# Mutating a minibinder against an Rrf2 family regulator

Our target is an Rrf2 family transcriptional regulator from Gammaproteobacteria.

Here is the target sequence: MQIAKSTDYALRVLIYAFSKQRELVTQQEIADFFDISREHLRKIVHELAKGGFLVTRRGKNGGIALARHASEINVAEVVMLFETKAALIDCDGMACVLSSNCRLRSVFNEADRSFMQTLAKYSLADIVNDSTQRLIFA

And here is the starting binder: GIEDFIKKMEALYDKVAKNAESLSESEFKEIAREFAFYFKALVNSDDASEEDADKVFDMRQELFQIMDDFIKRQAEEKKQ

A model of the two together, with the target as the first chain:
Amino acid sequence: MQIAKSTDYALRVLIYAFSKQRELVTQQEIADFFDISREHLRKIVHELAKGGFLVTRRGKNGGIALARHASEINVAEVVMLFETKAALIDCDGMACVLSSNCRLRSVFNEADRSFMQTLAKYSLADIVNDSTQRLIFA
Amino acid sequence: GIEDFIKKMEALYDKVAKNAESLSESEFKEIAREFAFYFKALVNSDDASEEDADKVFDMRQELFQIMDDFIKRQAEEKKQ
């Protein structure tokens, strides 16, 4: 099981912005650091700002910054923003004879809730350590 | 309005700046959440001047530094 590429990049953007939080960072420097296309990064930054995780500032001294302290950015909230499909099993998108009372759907919904409950235990500050910060500044 | 948001943010910043060594973890978290609410509202406002934006970004930077220092002190205290 693998998270979406956009979810992965969103977490990396937040890690970078936290590691360099004393300054505004540019989308170009993030794109260069992670080798992400500018077009894809622009979409991710837009969604993160809309979700309240980033702020952007235009102009000469513009850039990207965290909207909240890293200890107040919940990992599950970020993942939920980018993982838009509600179910691991798509019974409603198929001609499923069991769709109205499907135990298969129910079991996978339980697994999805457990996955998100685990992620909800962690903030951005919990997942970034001194080693991570040194790699970004190196 | 914008002026009201800035005044509230200034009060929250002053509380943290003046009391950084005496505030509890729960007090820090509450102040941080309140500050972030007004910060997001102001930055998303079309009515905020460039001067107002500069001011709130500076306050944010200082607040986040104080919070980082607090977290580091708590980690060191746990090792002792």

Every structure we discuss is a model, and every verdict on binding is a prediction drawn from it, not a measurement.

## Phe57Asp + Asp68His + Ile71Asn

We begin with Phe57Asp + Asp68His + Ile71Asn, and the predicted consequence for complex formation is a loss. In the starting design, our first template, the binder's third helix rests Phe57 against the target's Leu24, Val55 and Arg57. Its Asp68 hydrogen-bonds to the target's Gln21 and His69, while Ile71 only grazes the surface. The variant cannot be placed reliably. Putting a charge on a greasy patch is a plausible cause, but we cannot separate the three mutations.

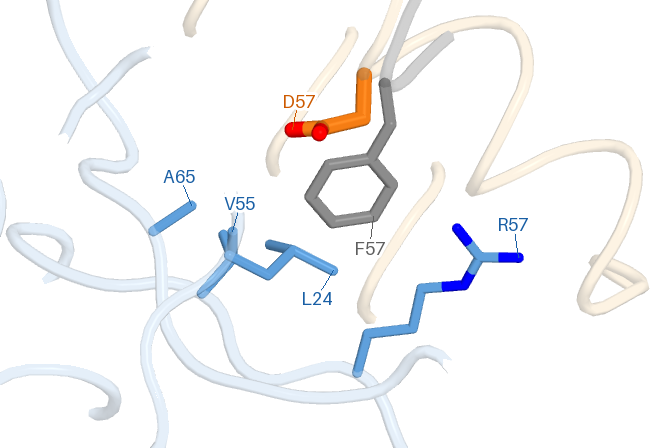
Phe57Asp, overlaid on the earlier pose near the target's Leu24, Val55, Arg57 and Ala65, with the old side chain gray, the new one orange and target residues blue. In every panel, a dashed line is a polar contact in that particular model; the discussion ignores those that don't recur across predictions.

## Val43Met

Within the binder, Val43Met greatly increases predicted affinity. Valine, on the second helix, touches only the target's Val55. Methionine reaches Leu24 and Arg57 as well, and its backbone hydrogen-bonds to Arg57. Nearby, the binder's Asn44 bonds to the backbone of the target's Thr56, and the backbones of binder Ser45 and Ala48 engage Arg57, which gives up its contacts with binder Asp54 and Phe57. The longer, flexible side chain probably fills this patch better and lets the neighboring loop settle. This becomes the template.

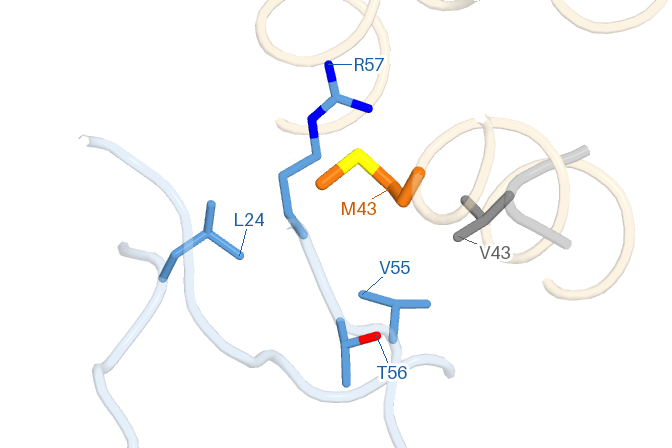
Val43Met beside the target's Leu24, Val55, Thr56 and Arg57.

## Asp68Ser

With Asp68Ser we modify the third helix, and predicted affinity falls sharply. The template's aspartate hydrogen-bonds to the target's His69; with serine, no convincing complex emerges. Serine can form hydrogen bonds too, but it is shorter and neutral, so reach or charge may be what matters. We keep the template.

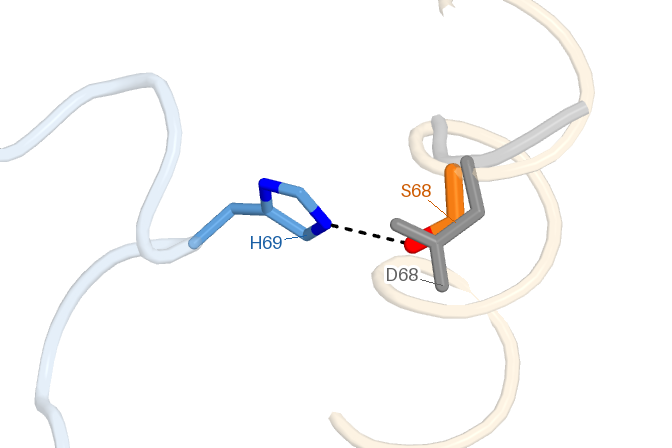
Asp68Ser beside the target's His69.

## Phe39Leu

For the Phe39Leu variant, the interface is predicted to bind worse. Leucine, on the second helix, meets the same target residues as phenylalanine, Val55 and Ala67. The differences lie around it: binder Lys40 leaves Val55 and bonds to the backbone of the target's Lys50, and binder Met43 loses its backbone bond to Arg57. Perhaps the larger ring holds this helix in a better position. Phe39 stays.

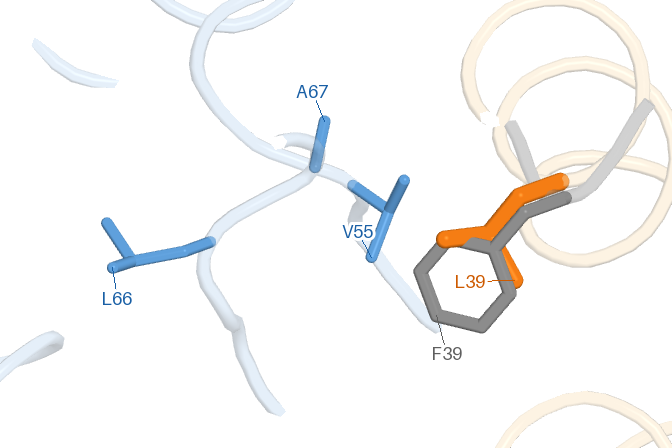
Phe39Leu with the target's Val55, Leu66 and Ala67.

## Asp68Asn

Next comes Asp68Asn, and its predicted consequence is a large loss. Asparagine is nearly the same size as aspartate and could in principle bond to the target's His69, yet the model finds no dependable binding arrangement. Taken with the serine result, this suggests that the negatively charged carboxylate itself matters. The template stands.

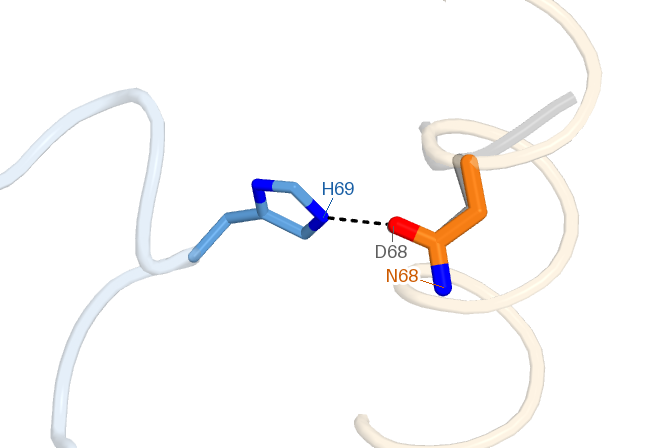
Asp68Asn next to the target's His69.

## Lys40Val + Ala53Asp + Phe64Asp + Met67Thr

Together, Lys40Val + Ala53Asp + Phe64Asp + Met67Thr greatly decrease predicted affinity. In the template, Lys40 bonds to the backbone of the target's Ala49 and lies against Val55. On the binder's third helix, Ala53 touches the target's Arg57, Phe64 covers Arg68 and His69, and Met67 also leans on His69. The variant has no trustworthy placement. Three of these mutations shrink a contacting side chain, so lost packing is a reasonable guess, and we carry none forward.

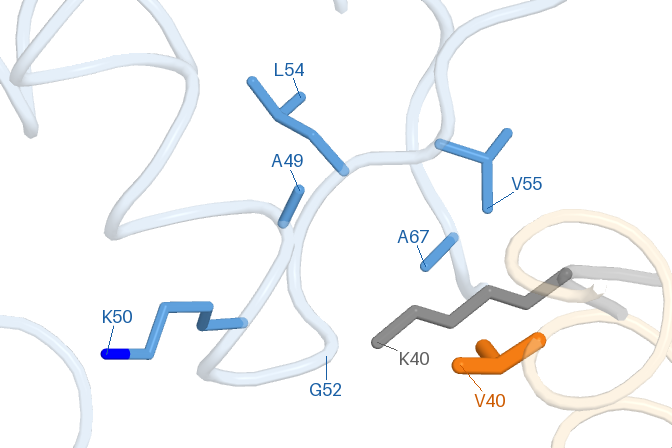
Lys40Val near the target's Ala49, Lys50, Gly52, Leu54, Val55 and Ala67.

## Lys40Gln + Ala53Tyr + Phe57Met

We modify the binder through Lys40Gln + Ala53Tyr + Phe57Met, and predicted affinity drops steeply. The template's Phe57 now sits among the target's Arg22, Glu23, Leu24 and Ala65. Methionine removes that ring, tyrosine adds bulk where Ala53 meets the target's Arg57, and glutamine takes away the charge of Lys40. Any of these could contribute, and with the complex uncertain we cannot say which. The template is unchanged.

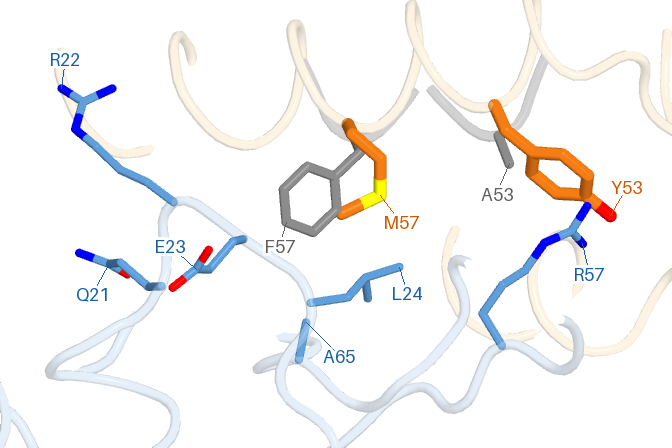
Phe57Met and Ala53Tyr, overlaid on the earlier pose, with the target's Gln21, Arg22, Glu23, Leu24, Arg57 and Ala65.

## Asp46Tyr + Glu50Arg + Arg60Ser + Ile71Val

The Asp46Tyr + Glu50Arg + Arg60Ser + Ile71Val variant is predicted to bind far worse. Binder Asp46, Glu50 and Ile71 only brush the target, but Arg60, on the third helix, hydrogen-bonds to the backbone of the target's Gln21 and Leu66. The variant does not dock convincingly. Serine is probably too short for those bonds, and the other mutations remove negative charge near the target's Arg57 and Arg58. We leave all four behind.

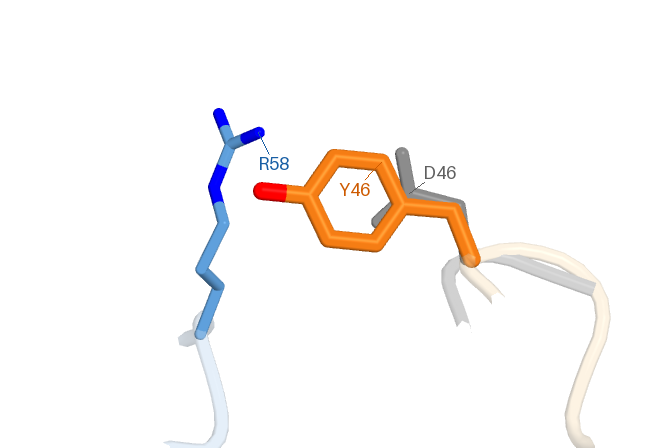
Asp46Tyr, overlaid on the earlier pose, near the target's Arg58.

## Lys29Arg + Glu50Asp + Ile71Leu

Now take Lys29Arg + Glu50Asp + Ile71Leu, whose predicted consequence is a gain. On the second helix, Lys29 merely rests against the target's Glu72. Arginine keeps that contact, makes a salt bridge with it and hydrogen-bonds to Ser71, as its broad guanidinium group is well equipped to do. On the third helix, Asp50 forms a salt bridge with the target's Arg57, which glutamate hardly reached. Leu71 remains peripheral. The new charge pairs likely help, though neither is tested alone. All three mutations enter the template.

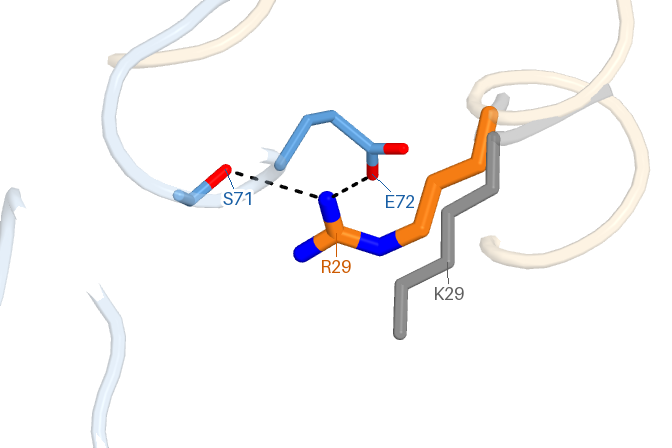
Lys29Arg with the target's Ser71 and Glu72.

## Ala36Gln + Asp50Leu + Phe57Leu + Phe64Leu

In the binder, Ala36Gln + Asp50Leu + Phe57Leu + Phe64Leu lowers predicted affinity substantially. Leucine at 50 cannot make the salt bridge to the target's Arg57. Both third-helix rings go as well, one from the target's Leu24 region and one from Arg68 and His69, while glutamine may crowd the spot where Ala36 skims the target's Ala67. No reliable complex forms in the model, so the cause stays unresolved and the template stays too.

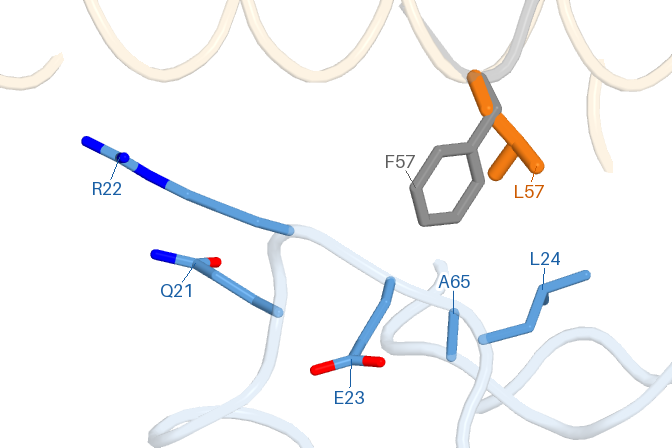
Phe57Leu, overlaid on the earlier pose, with the target's Gln21, Arg22, Glu23, Leu24 and Ala65.

## Lys40Ile + Phe57Leu + Lys72Ala

Under Lys40Ile + Phe57Leu + Lys72Ala, predicted affinity falls a long way. The binder is modeled in a different pose. Its residue 40 leaves the target's Ala49 and Val55 for Asn74 and Glu77, and its residue 57 leaves the Leu24 region for Asp112 and Arg113. Binder position 72 has no lasting contact before or after. These new partners probably reflect the relocation more than any chemical preference. We retain the template.

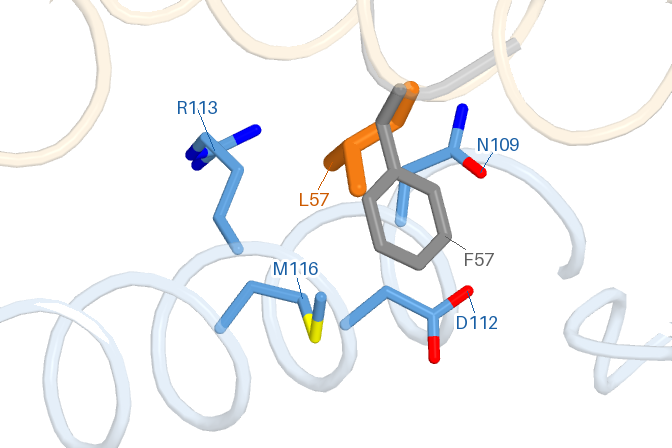
Phe57Leu, with the old binder overlaid on the new pose, near the target's Asn109, Asp112, Arg113 and Met116.

## Arg29Glu + Phe57Gln + Gln61Met + Asp68Phe

For Arg29Glu + Phe57Gln + Gln61Met + Asp68Phe, predicted binding is much worse. Glutamate at 29 would face the target's Glu72 with a like charge. Position 57 turns polar, Gln61 is replaced where it touches the target's Arg22, and phenylalanine at 68 cannot keep the hydrogen bond to His69. The model cannot settle on a complex. That agrees with the single mutations of Asp68, without isolating its role here. Nothing is carried forward.

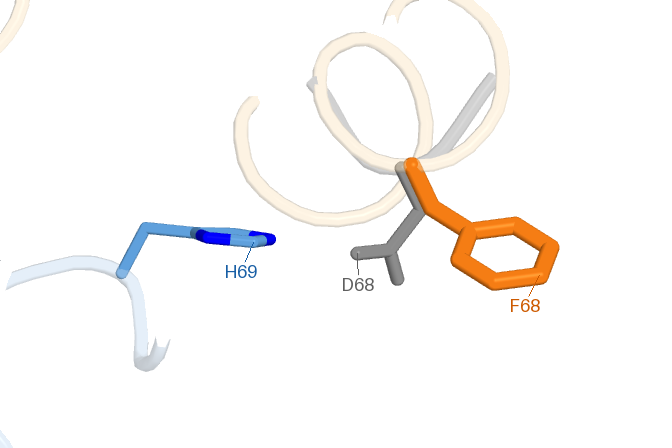
Asp68Phe, overlaid on the earlier pose, beside the target's His69.

## Arg33Asn + Met43Trp + Gln61Lys

We turn to Arg33Asn + Met43Trp + Gln61Lys, and the predicted consequence is a large loss. Binder position 33 stays marginal near the target's Glu72. Tryptophan still touches Leu24, Val55 and Arg57 but lacks methionine's backbone bond. Lys61 adds a bond to the backbone of the target's Arg22, and binder Gln65 and Asp68 gain bonds to Arg22 and Gln21, respectively. Along the second helix, however, Arg29 lets go of the target's Ser71, Phe39 of Ala67, and Asn44 of Thr56. The bulky ring may be displacing that helix. The template remains.

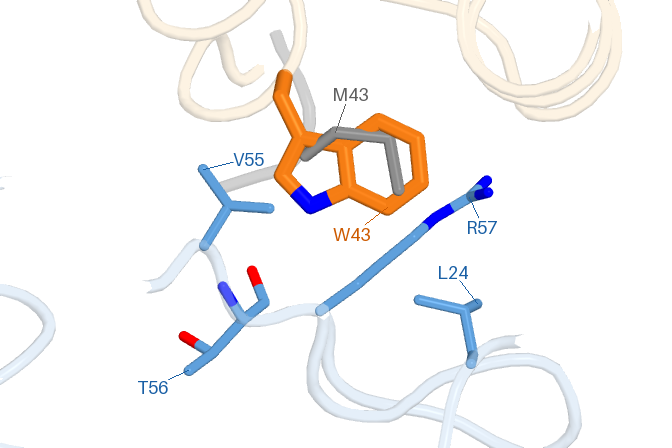
Met43Trp against the target's Leu24, Val55, Thr56 and Arg57.

## Arg29Glu + Lys40Ala + Gln61Glu + Leu71Phe

The combination Arg29Glu + Lys40Ala + Gln61Glu + Leu71Phe decreases predicted affinity sharply. Again the pose changes. Binder residue 29 trades the target's Ser71 and Glu72 for a salt bridge with Lys50, and residue 61 trades Arg22 for one with Arg105. Ala40 lands by the target's Asn74 and Glu77, and Phe71 has no persistent partner. Notice that new salt bridges need not mean a better design when the original contacts are gone. We keep the template.

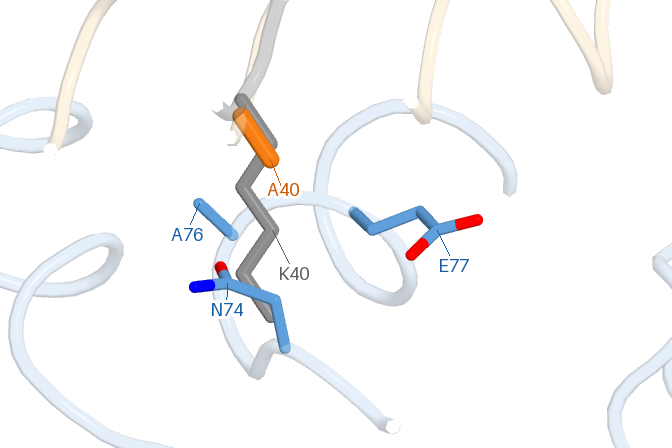
Lys40Ala, with the old binder overlaid on the new pose, near the target's Asn74, Ala76 and Glu77.

## Phe37Glu + Met43Val + Gln61Ile

Through Phe37Glu + Met43Val + Gln61Ile, predicted affinity falls heavily. Binder position 37 makes no regular contact either way, and Ile61 still touches the target's Arg22. Valine at 43 retreats to Val55 alone, and the bonds from binder Asn44, Ser45 and Ala48 to the target's Thr56 and Arg57 vanish, although Asp54 regains its salt bridge. This largely mirrors our Val43Met step, making the reversion the likeliest cause. Met43 stays in the template.

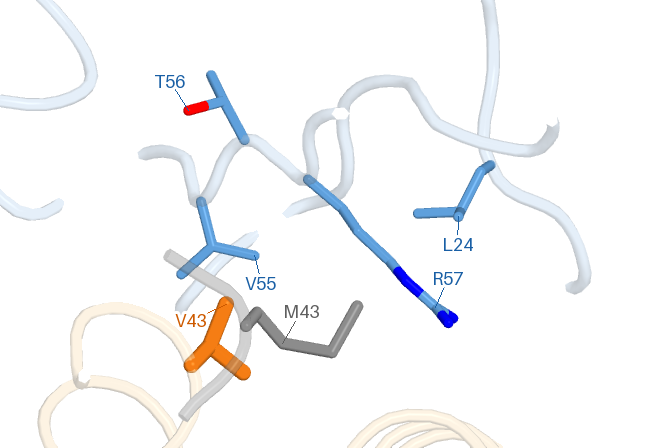
Met43Val beside the target's Leu24, Val55, Thr56 and Arg57.

## Ala36Ser + Phe37Asp + Val56Ala + Gln65Asp

The Ala36Ser + Phe37Asp + Val56Ala + Gln65Asp variant is predicted to bind better. Where alanine skimmed the target's Ala67, serine's small hydroxyl bonds to its backbone. On the third helix, Asp65 makes a salt bridge with the target's Arg22, where glutamine had no stable partner. Binder positions 37 and 56 stay out of contact. Binder Lys40 gains packing against Gly52 and Ala67, while Met43 loses Leu24, and both Met43 and Ser45 lose their backbone bonds to Arg57. The new polar contacts may outweigh those losses, but the credit is shared. All four mutations join the template.

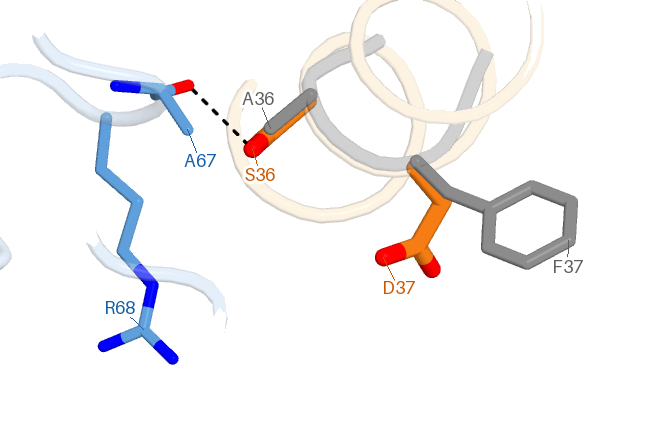
Ala36Ser and Phe37Asp near the target's Ala67 and Arg68.

## Lys40Ile + Phe57Leu + Met59Leu + Gln61Val

With Lys40Ile + Phe57Leu + Met59Leu + Gln61Val, the predicted consequence is essentially no difference. Ile40 keeps the target's Gly52 and Ala67, loses Val55, and removes a positive charge that sat near Arg68. Leu57 retains only Leu24, Val61 still meets Arg22, and position 59 stays off the interface. The target's Arg57 exchanges contacts with binder Ala48 and Ala53 for ones with Asp54 and the backbone of Asp50. Gains and losses may cancel. Lys40Ile and Phe57Leu fared badly together earlier, so their effect seems to depend on the surrounding sequence. We keep the template.

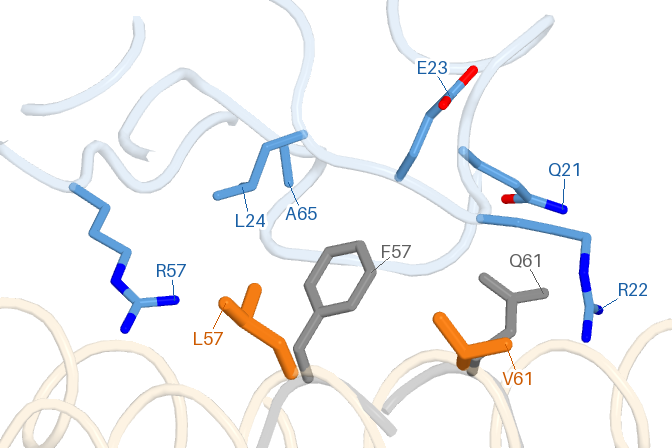
Phe57Leu and Gln61Val with the target's Gln21, Arg22, Glu23, Leu24, Arg57 and Ala65.

## The resulting design

Our best design carries Lys29Arg + Ala36Ser + Phe37Asp + Val43Met + Glu50Asp + Val56Ala + Gln65Asp + Ile71Leu. It is predicted to bind far better than the start, with a confidently modeled interface.

Here is its sequence: GIEDFIKKMEALYDKVAKNAESLSESEFREIAREFSDYFKALMNSDDASDEDADKAFDMRQELFDIMDDFLKRQAEEKKQ

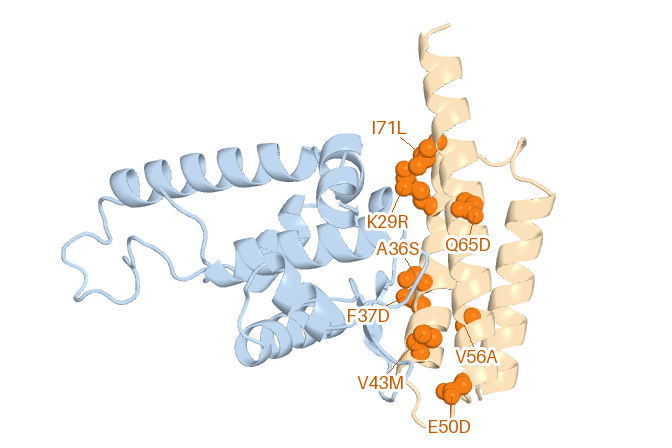
The whole final complex, with the target pale blue, the binder pale orange and side chains that differ from the start as orange spheres.

## What this target wants

The predictions favor a hydrophobic center over the target's Val55, Ala67 and Leu24, supplied by binder Phe39, Met43 and Phe57. Single mutations support methionine over valine at 43, and phenylalanine over leucine at 39. Leucine at 57 is tolerated in one setting only.

At the target's His69, they strongly favor binder Asp68, where even asparagine is no substitute. Binder Phe64 and Met67 pack alongside, and Arg60 reaches the target's backbone, though these three are only ever changed in groups.

Around the edge, they favor complementary charges: binder Arg29 for the target's Glu72, and aspartates at 46, 50 and 65 for Arg58, Arg57 and Arg22. A small hydrogen-bonding Ser36 suits the backbone of the target's Ala67. This support, too, comes from combined mutations.

Finally, the predictions argue against neutralizing Asp68 or shrinking Phe39 or Met43. More tentatively, they disfavor tryptophan at 43, a polar residue at 57, a negative charge at 29, and stripping several packing side chains at once.